User: My target is glutaredoxin, a small redox protein. Where does this minibinder sit on it?

Target: MDTIDTIKEQIGNNPVLIYMKGAPNAPQCGFSARAVQALMACGEKFAYVDILQNPDIRTELPKYANWPTFPQLWIDGELVGGSDIIAELHESGELATMIKAVAKA

Starting binder: GPDERGRRSLSERDLTDALRAYIERLRRRAVRELARARGGPEAALARFRADGDEDLVEAALQYLYSRARLRRRRRR

The predicted pose of the binder on its target:
Amino acid sequence: MDTIDTIKEQIGNNPVLIYMKGAPNAPQCGFSARAVQALMACGEKFAYVDILQNPDIRTELPKYANWPTFPQLWIDGELVGGSDIIAELHESGELATMIKAVAKA
Amino acid sequence: GPDERGRRSLSERDLTDALRAYIERLRRRAVRELARARGGPEAALARFRADGDEDLVEAALQYLYSRARLRRRRRR
């Protein structure tokens, strides 16, 4: 299965998915750490992909998404944004609302 | 904060907080450099790349892409 098909499958099968540098319990970049802390504070389940362990995805996802940075948060098959947007949505309470809405589906 | 005589092991939360503080400083630097850049954001990014400052490139891109997306959300 090629890398783009893998990305489509990951995004389609996981209602809340973050692509990040490292893992939620061991983030490897400050931008990823900030983003995943915000997600964990919402209290709902989410999936992740550590792009340091997946170099093909690290190369292809920015092109596919037209978004050059990590982390990338995907909800219900759509790109929400990167670290700055995730932080803003968390501060406003909107992130929790979006994630809870998908968890009920 | 810890003093030089204190025994304080870093927790996972402490390490995460340090990483966050670093990227906040880096982000503020990127915003300042972008605001002062002659030739606009593209010229600034080219300079950061030529200097090999990969962290600054990433911070600048995070800011620029996020700002553009947020402006679209608030467009009248």

Reply: Binder helices 1 and 3 cover a site that includes the target's F31, its W67–F70 loop and the helix beginning at S83. All structures and binding effects discussed here are computed predictions rather than measurements.

User: What does the binder swap E58M do? In helix 3, E58 forms a salt bridge with target K21 and touches F31.

Reply: Predicted affinity stays about the same, so the starting design remains the incumbent, the best so far. Methionine only grazes target T69, suggesting that the lost bridge contributes little.

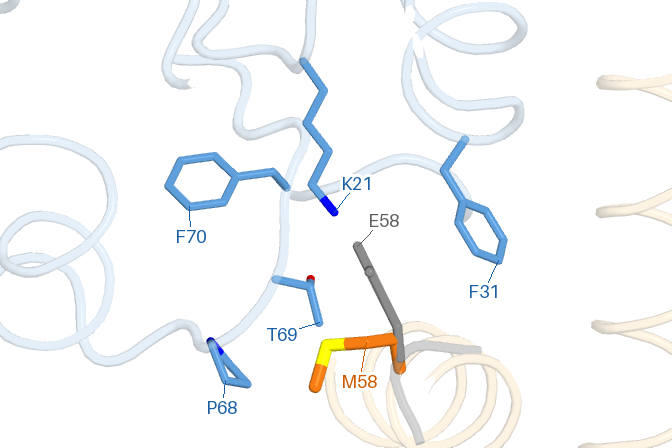
E58M near target K21, F31 and T69, with the old side chain gray, the new one orange and target residues blue. Throughout, dashed lines are the polar contacts of just the one model drawn; some don't hold up in repeat predictions, and the text doesn't count them.

User: And R27D in helix 1? R27 pairs with target D84 but lies near the positive R34.

Reply: This candidate is expected to leave affinity unchanged and is set aside. Aspartate pairs with target R34 instead, while binder Q62 trades hydrogen bonds to target T69 and F70 for one to D84. The exchanges may cancel out.

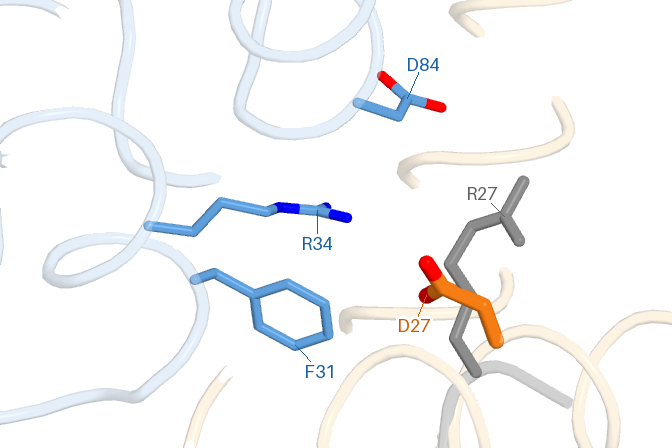
R27D with target F31, R34 and D84.

User: Q62, in helix 3, touches target F31 and hydrogen-bonds to T69 and the backbones of F70 and S83. What about Q62D?

Reply: Predicted affinity increases, making this the incumbent. Aspartate hydrogen-bonds to the backbones of target S83 and D84. The start of a helix exposes backbone NH groups that suit a carboxylate, which may outweigh D84's nearby negative charge and the loss of binder R73's bridge to target E94.

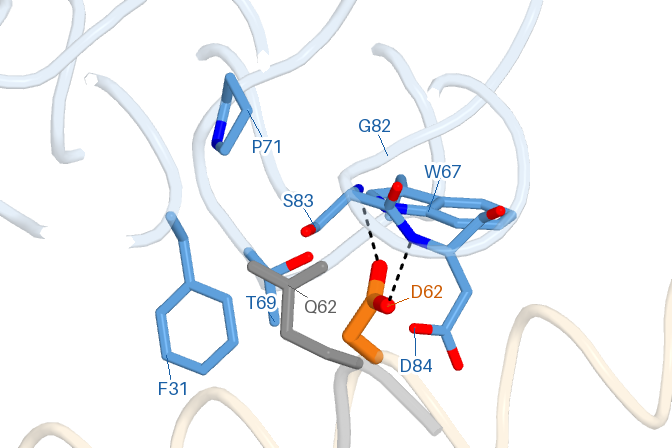
Q62D among target F31, T69, S83 and D84.

User: How does Y65E fare? This helix 3 tyrosine rests against target W67 and P68.

Reply: Modelled affinity holds steady, and Y65 stays. Glutamate touches the same pair, perhaps through its methylene groups, while binder R20 gains packing against target A33 and Q37.

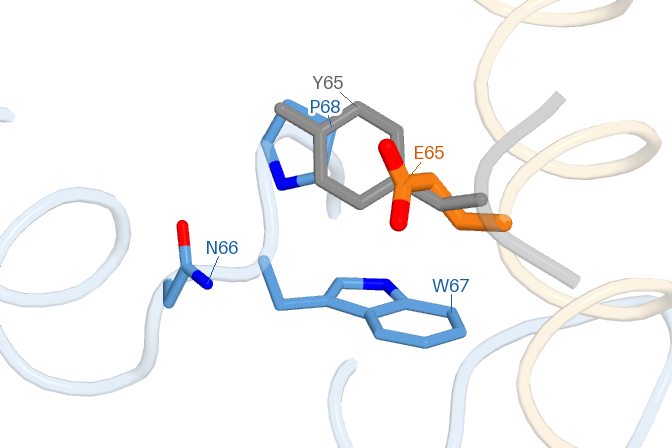
Y65E beside target N66, W67 and P68.

User: What if D62R replaces the aspartate that bonds to the target's S83–D84 backbone?

Reply: Little change in affinity is expected, so D62 remains. Arginine touches target F31 and forms a salt bridge with D84. The binder shifts, its E54 pairing with target K21 as its R27 loses the bridge to D84. Opposite charges at position 62 apparently find different ways to engage this patch.

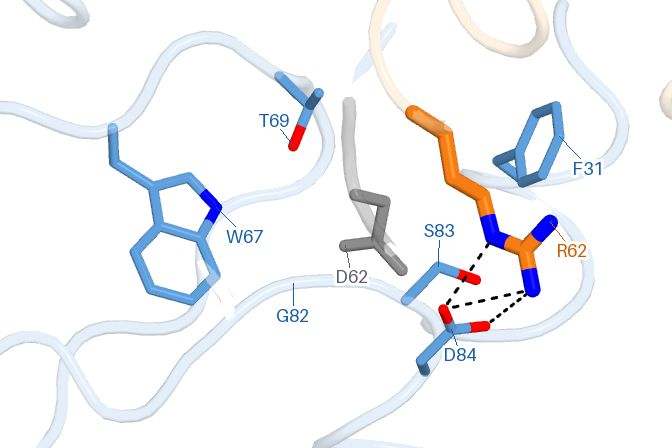
D62R near target F31, S83 and D84.

User: S66, in helix 3, sits against target I85. What happens with S66E?

Reply: Predicted affinity decreases sharply, and the swap is dropped. No reliable binding arrangement emerges. A larger, charged group may fit poorly beside the hydrophobic I85.

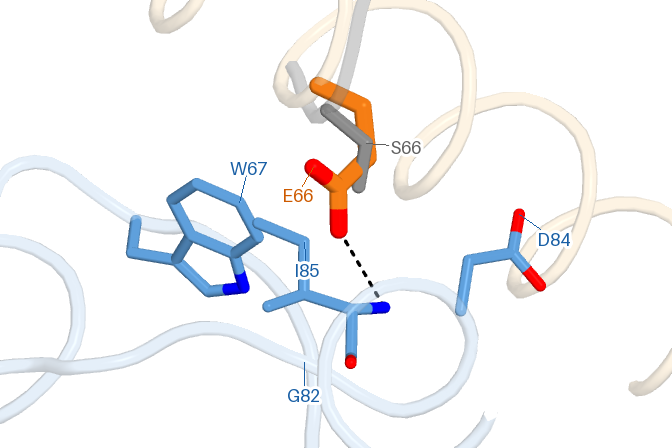
S66E with target W67, D84 and I85.

User: And D62A, again at the contact with the target's S83–D84 backbone?

Reply: It is expected to reduce affinity greatly, so the incumbent stands. The binder cannot be placed with confidence. Glutamine, aspartate and arginine all make polar contacts here, and alanine's inability to do so is the likely problem.

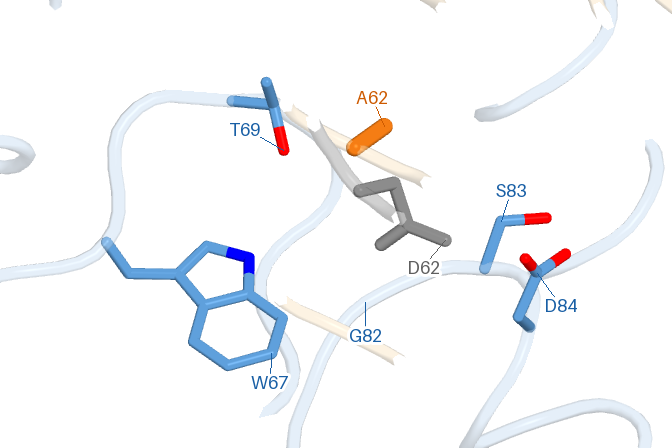
D62A beside target T69, S83 and D84.

User: What does S66D do in place of the serine touching target I85?

Reply: Computed affinity decreases steeply, and serine stays. The bound position is again uncertain. Aspartate is shorter than glutamate, so length alone seems unlikely to explain the penalty.

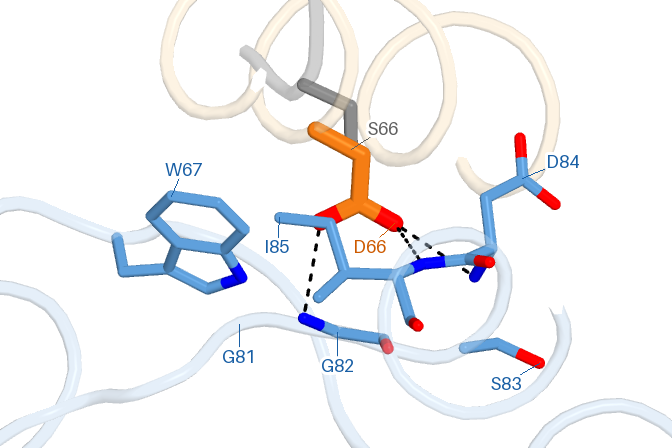
S66D near target G82, D84 and I85.

User: How about R27N, replacing the arginine paired with target D84?

Reply: Predicted affinity is essentially unchanged, and R27 is retained. Asparagine hydrogen-bonds to D84, and binder T16 gains contact with target Q37. The salt bridge appears replaceable.

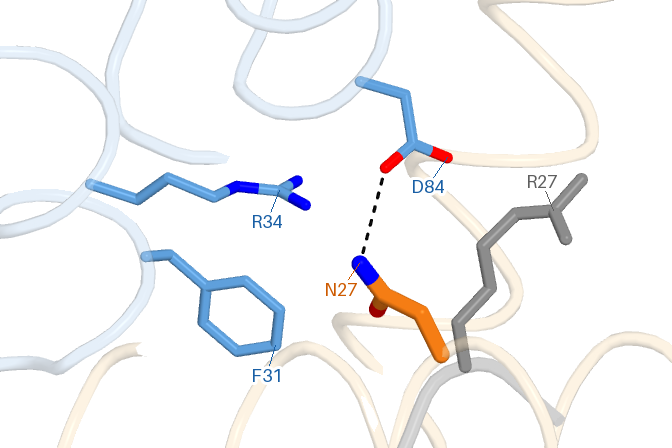
R27N alongside target F31, R34 and D84.

User: S66Y puts a ring where serine meets target I85. What follows?

Reply: The swap is expected to reduce affinity and is not kept. Tyrosine lies against target D84, I85 and E88 and hydrogen-bonds to E88. Those added contacts do not explain the decrease, though accommodating the ring may carry a cost.

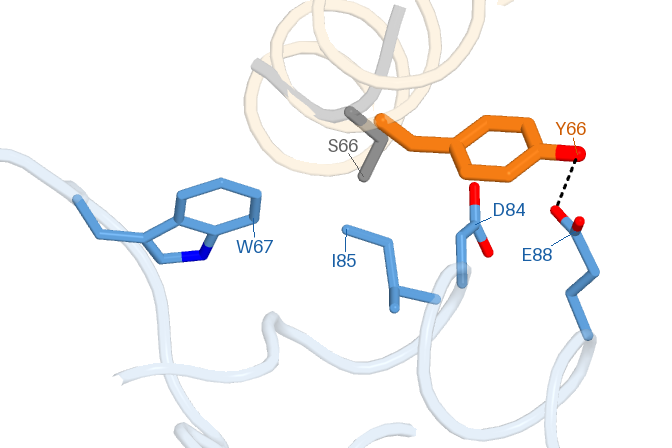
S66Y among target D84, I85 and E88.

User: And S66R, at that same contact with target I85?

Reply: Predicted affinity decreases greatly, leaving the incumbent in place. There is no dependable model of the bound state. Taken together, these swaps suggest that position 66 tolerates neutral bulk poorly and charge of either sign even less.

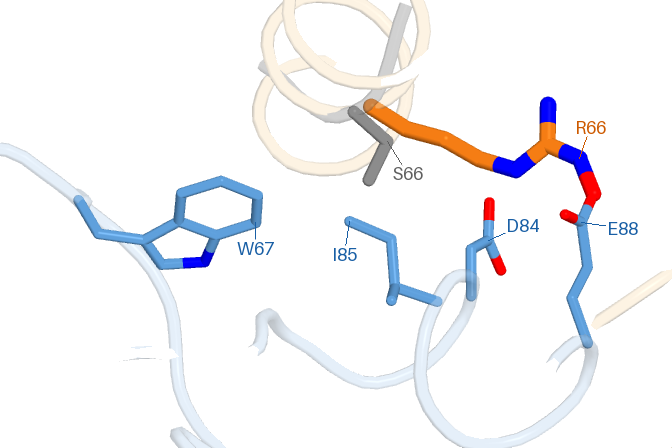
S66R with target W67, D84, I85 and E88.

User: Further along helix 3, R69 leans on target W67 and I85. What does R69V do?

Reply: Expected affinity is about level, so R69 stays. Valine keeps both contacts, and binder R73 regains its bridge to target E94. Nonpolar packing may matter more than charge at position 69.

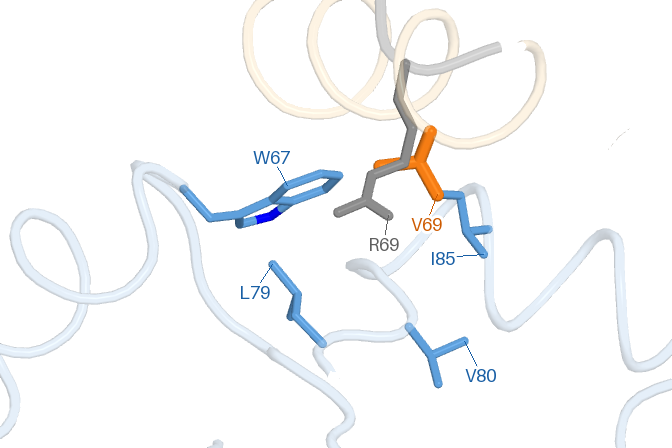
R69V near target W67, L79, V80 and I85.

User: D14, in helix 1, makes no lasting contact with the target. What about D14E?

Reply: This candidate is expected to enhance affinity and becomes the incumbent, carrying Q62D with it. Glutamate makes no lasting contact either, so the interface offers no explanation. Its greater tendency to form helices might stabilize the binder.

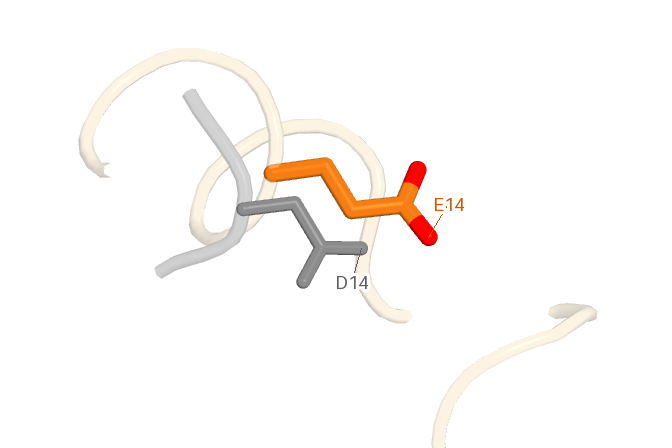
D14E, with the old binder overlaid on the new pose and no target residue near enough to draw.

User: E12, in the same helix, also lacks a consistent target contact. How does E12D compare?

Reply: Predicted affinity hardly moves, and E12 remains. Aspartate likewise has no regular partner on the target, which may be why the swap matters little.

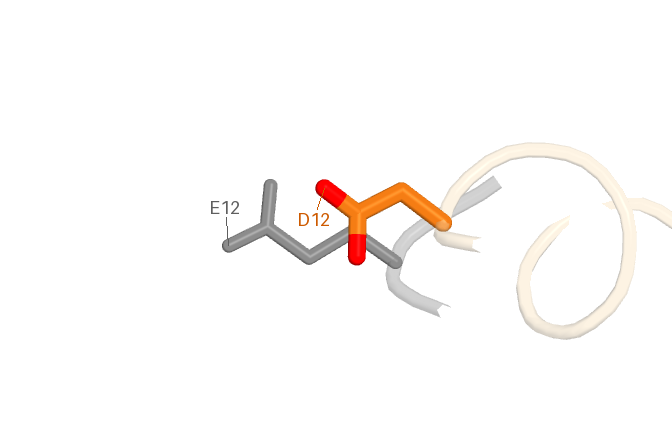
E12D, with no target residue close enough to show.

User: What about Y65Q, where the ring lies on target W67 and P68?

Reply: Modelled affinity decreases, so tyrosine is kept. Glutamine still touches both residues. The contacts do not reveal why glutamate is tolerated in the earlier incumbent while glutamine is costly in this one.

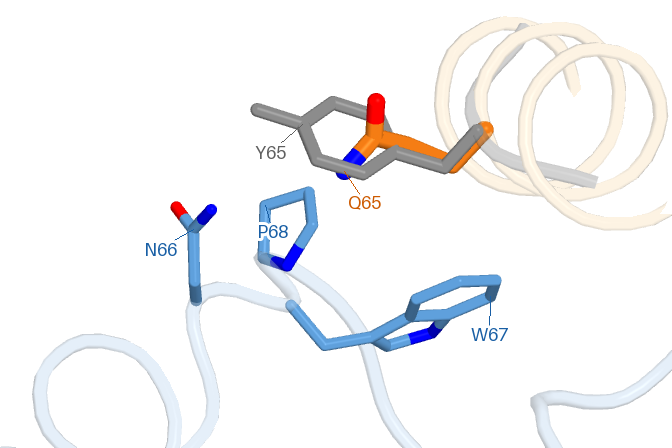
Y65Q next to target N66, W67 and P68.

User: I23, in helix 1, presses against target G30 and F31. What does I23A do?

Reply: Predicted affinity increases greatly, giving a new incumbent. Alanine keeps both contacts, and binder L19 now reaches target Q28 and C29, although binder D62 loses its packing against target D84. The smaller side chain probably lets helix 1 settle closer.

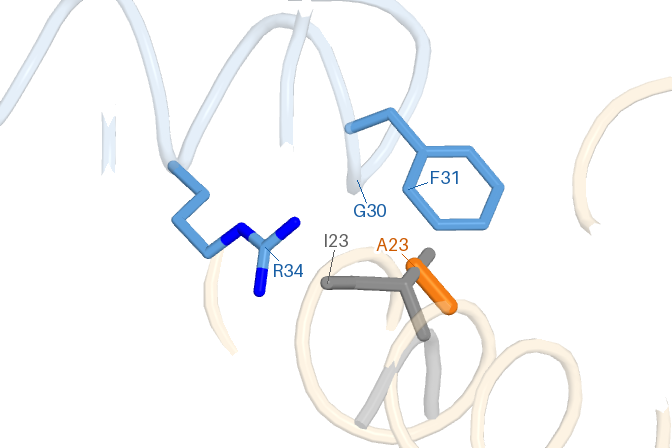
I23A beside target G30, F31 and R34.

User: Which design is best overall?

Reply: The one combining D14E, I23A and Q62D: GPDERGRRSLSERELTDALRAYAERLRRRAVRELARARGGPEAALARFRADGDEDLVEAALDYLYSRARLRRRRRR

Its predicted affinity is far higher than the starting design's, and its interface is modelled with confidence.

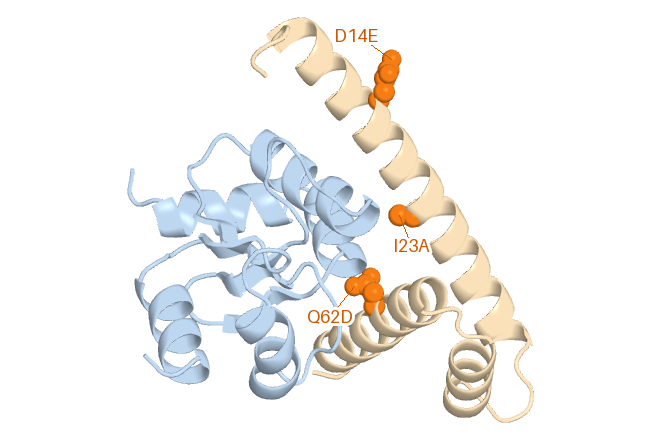
The whole final complex, with the target pale blue, the binder pale orange and the side chains changed by D14E, I23A and Q62D as orange spheres.

User: So what does this target want from a binder?

Reply: The predictions favor small side chains at two contacts: alanine at binder position 23, against target G30 and F31, and serine at 66, against target I85. At 62 they favor a polar group that engages the target's S83–D84 region, with aspartate and arginine faring similarly. Away from the interface, they prefer glutamate to aspartate at 14.

In the best design, binder L26 and A59 also cover target F31, while binder L61, Y65 and R69 line the target's W67–P68 loop. Binder positions 27, 58 and 69 accept the swaps tried, with no predicted gain. The changes to avoid are alanine at 62, glutamine at 65, and charge or bulk at 66.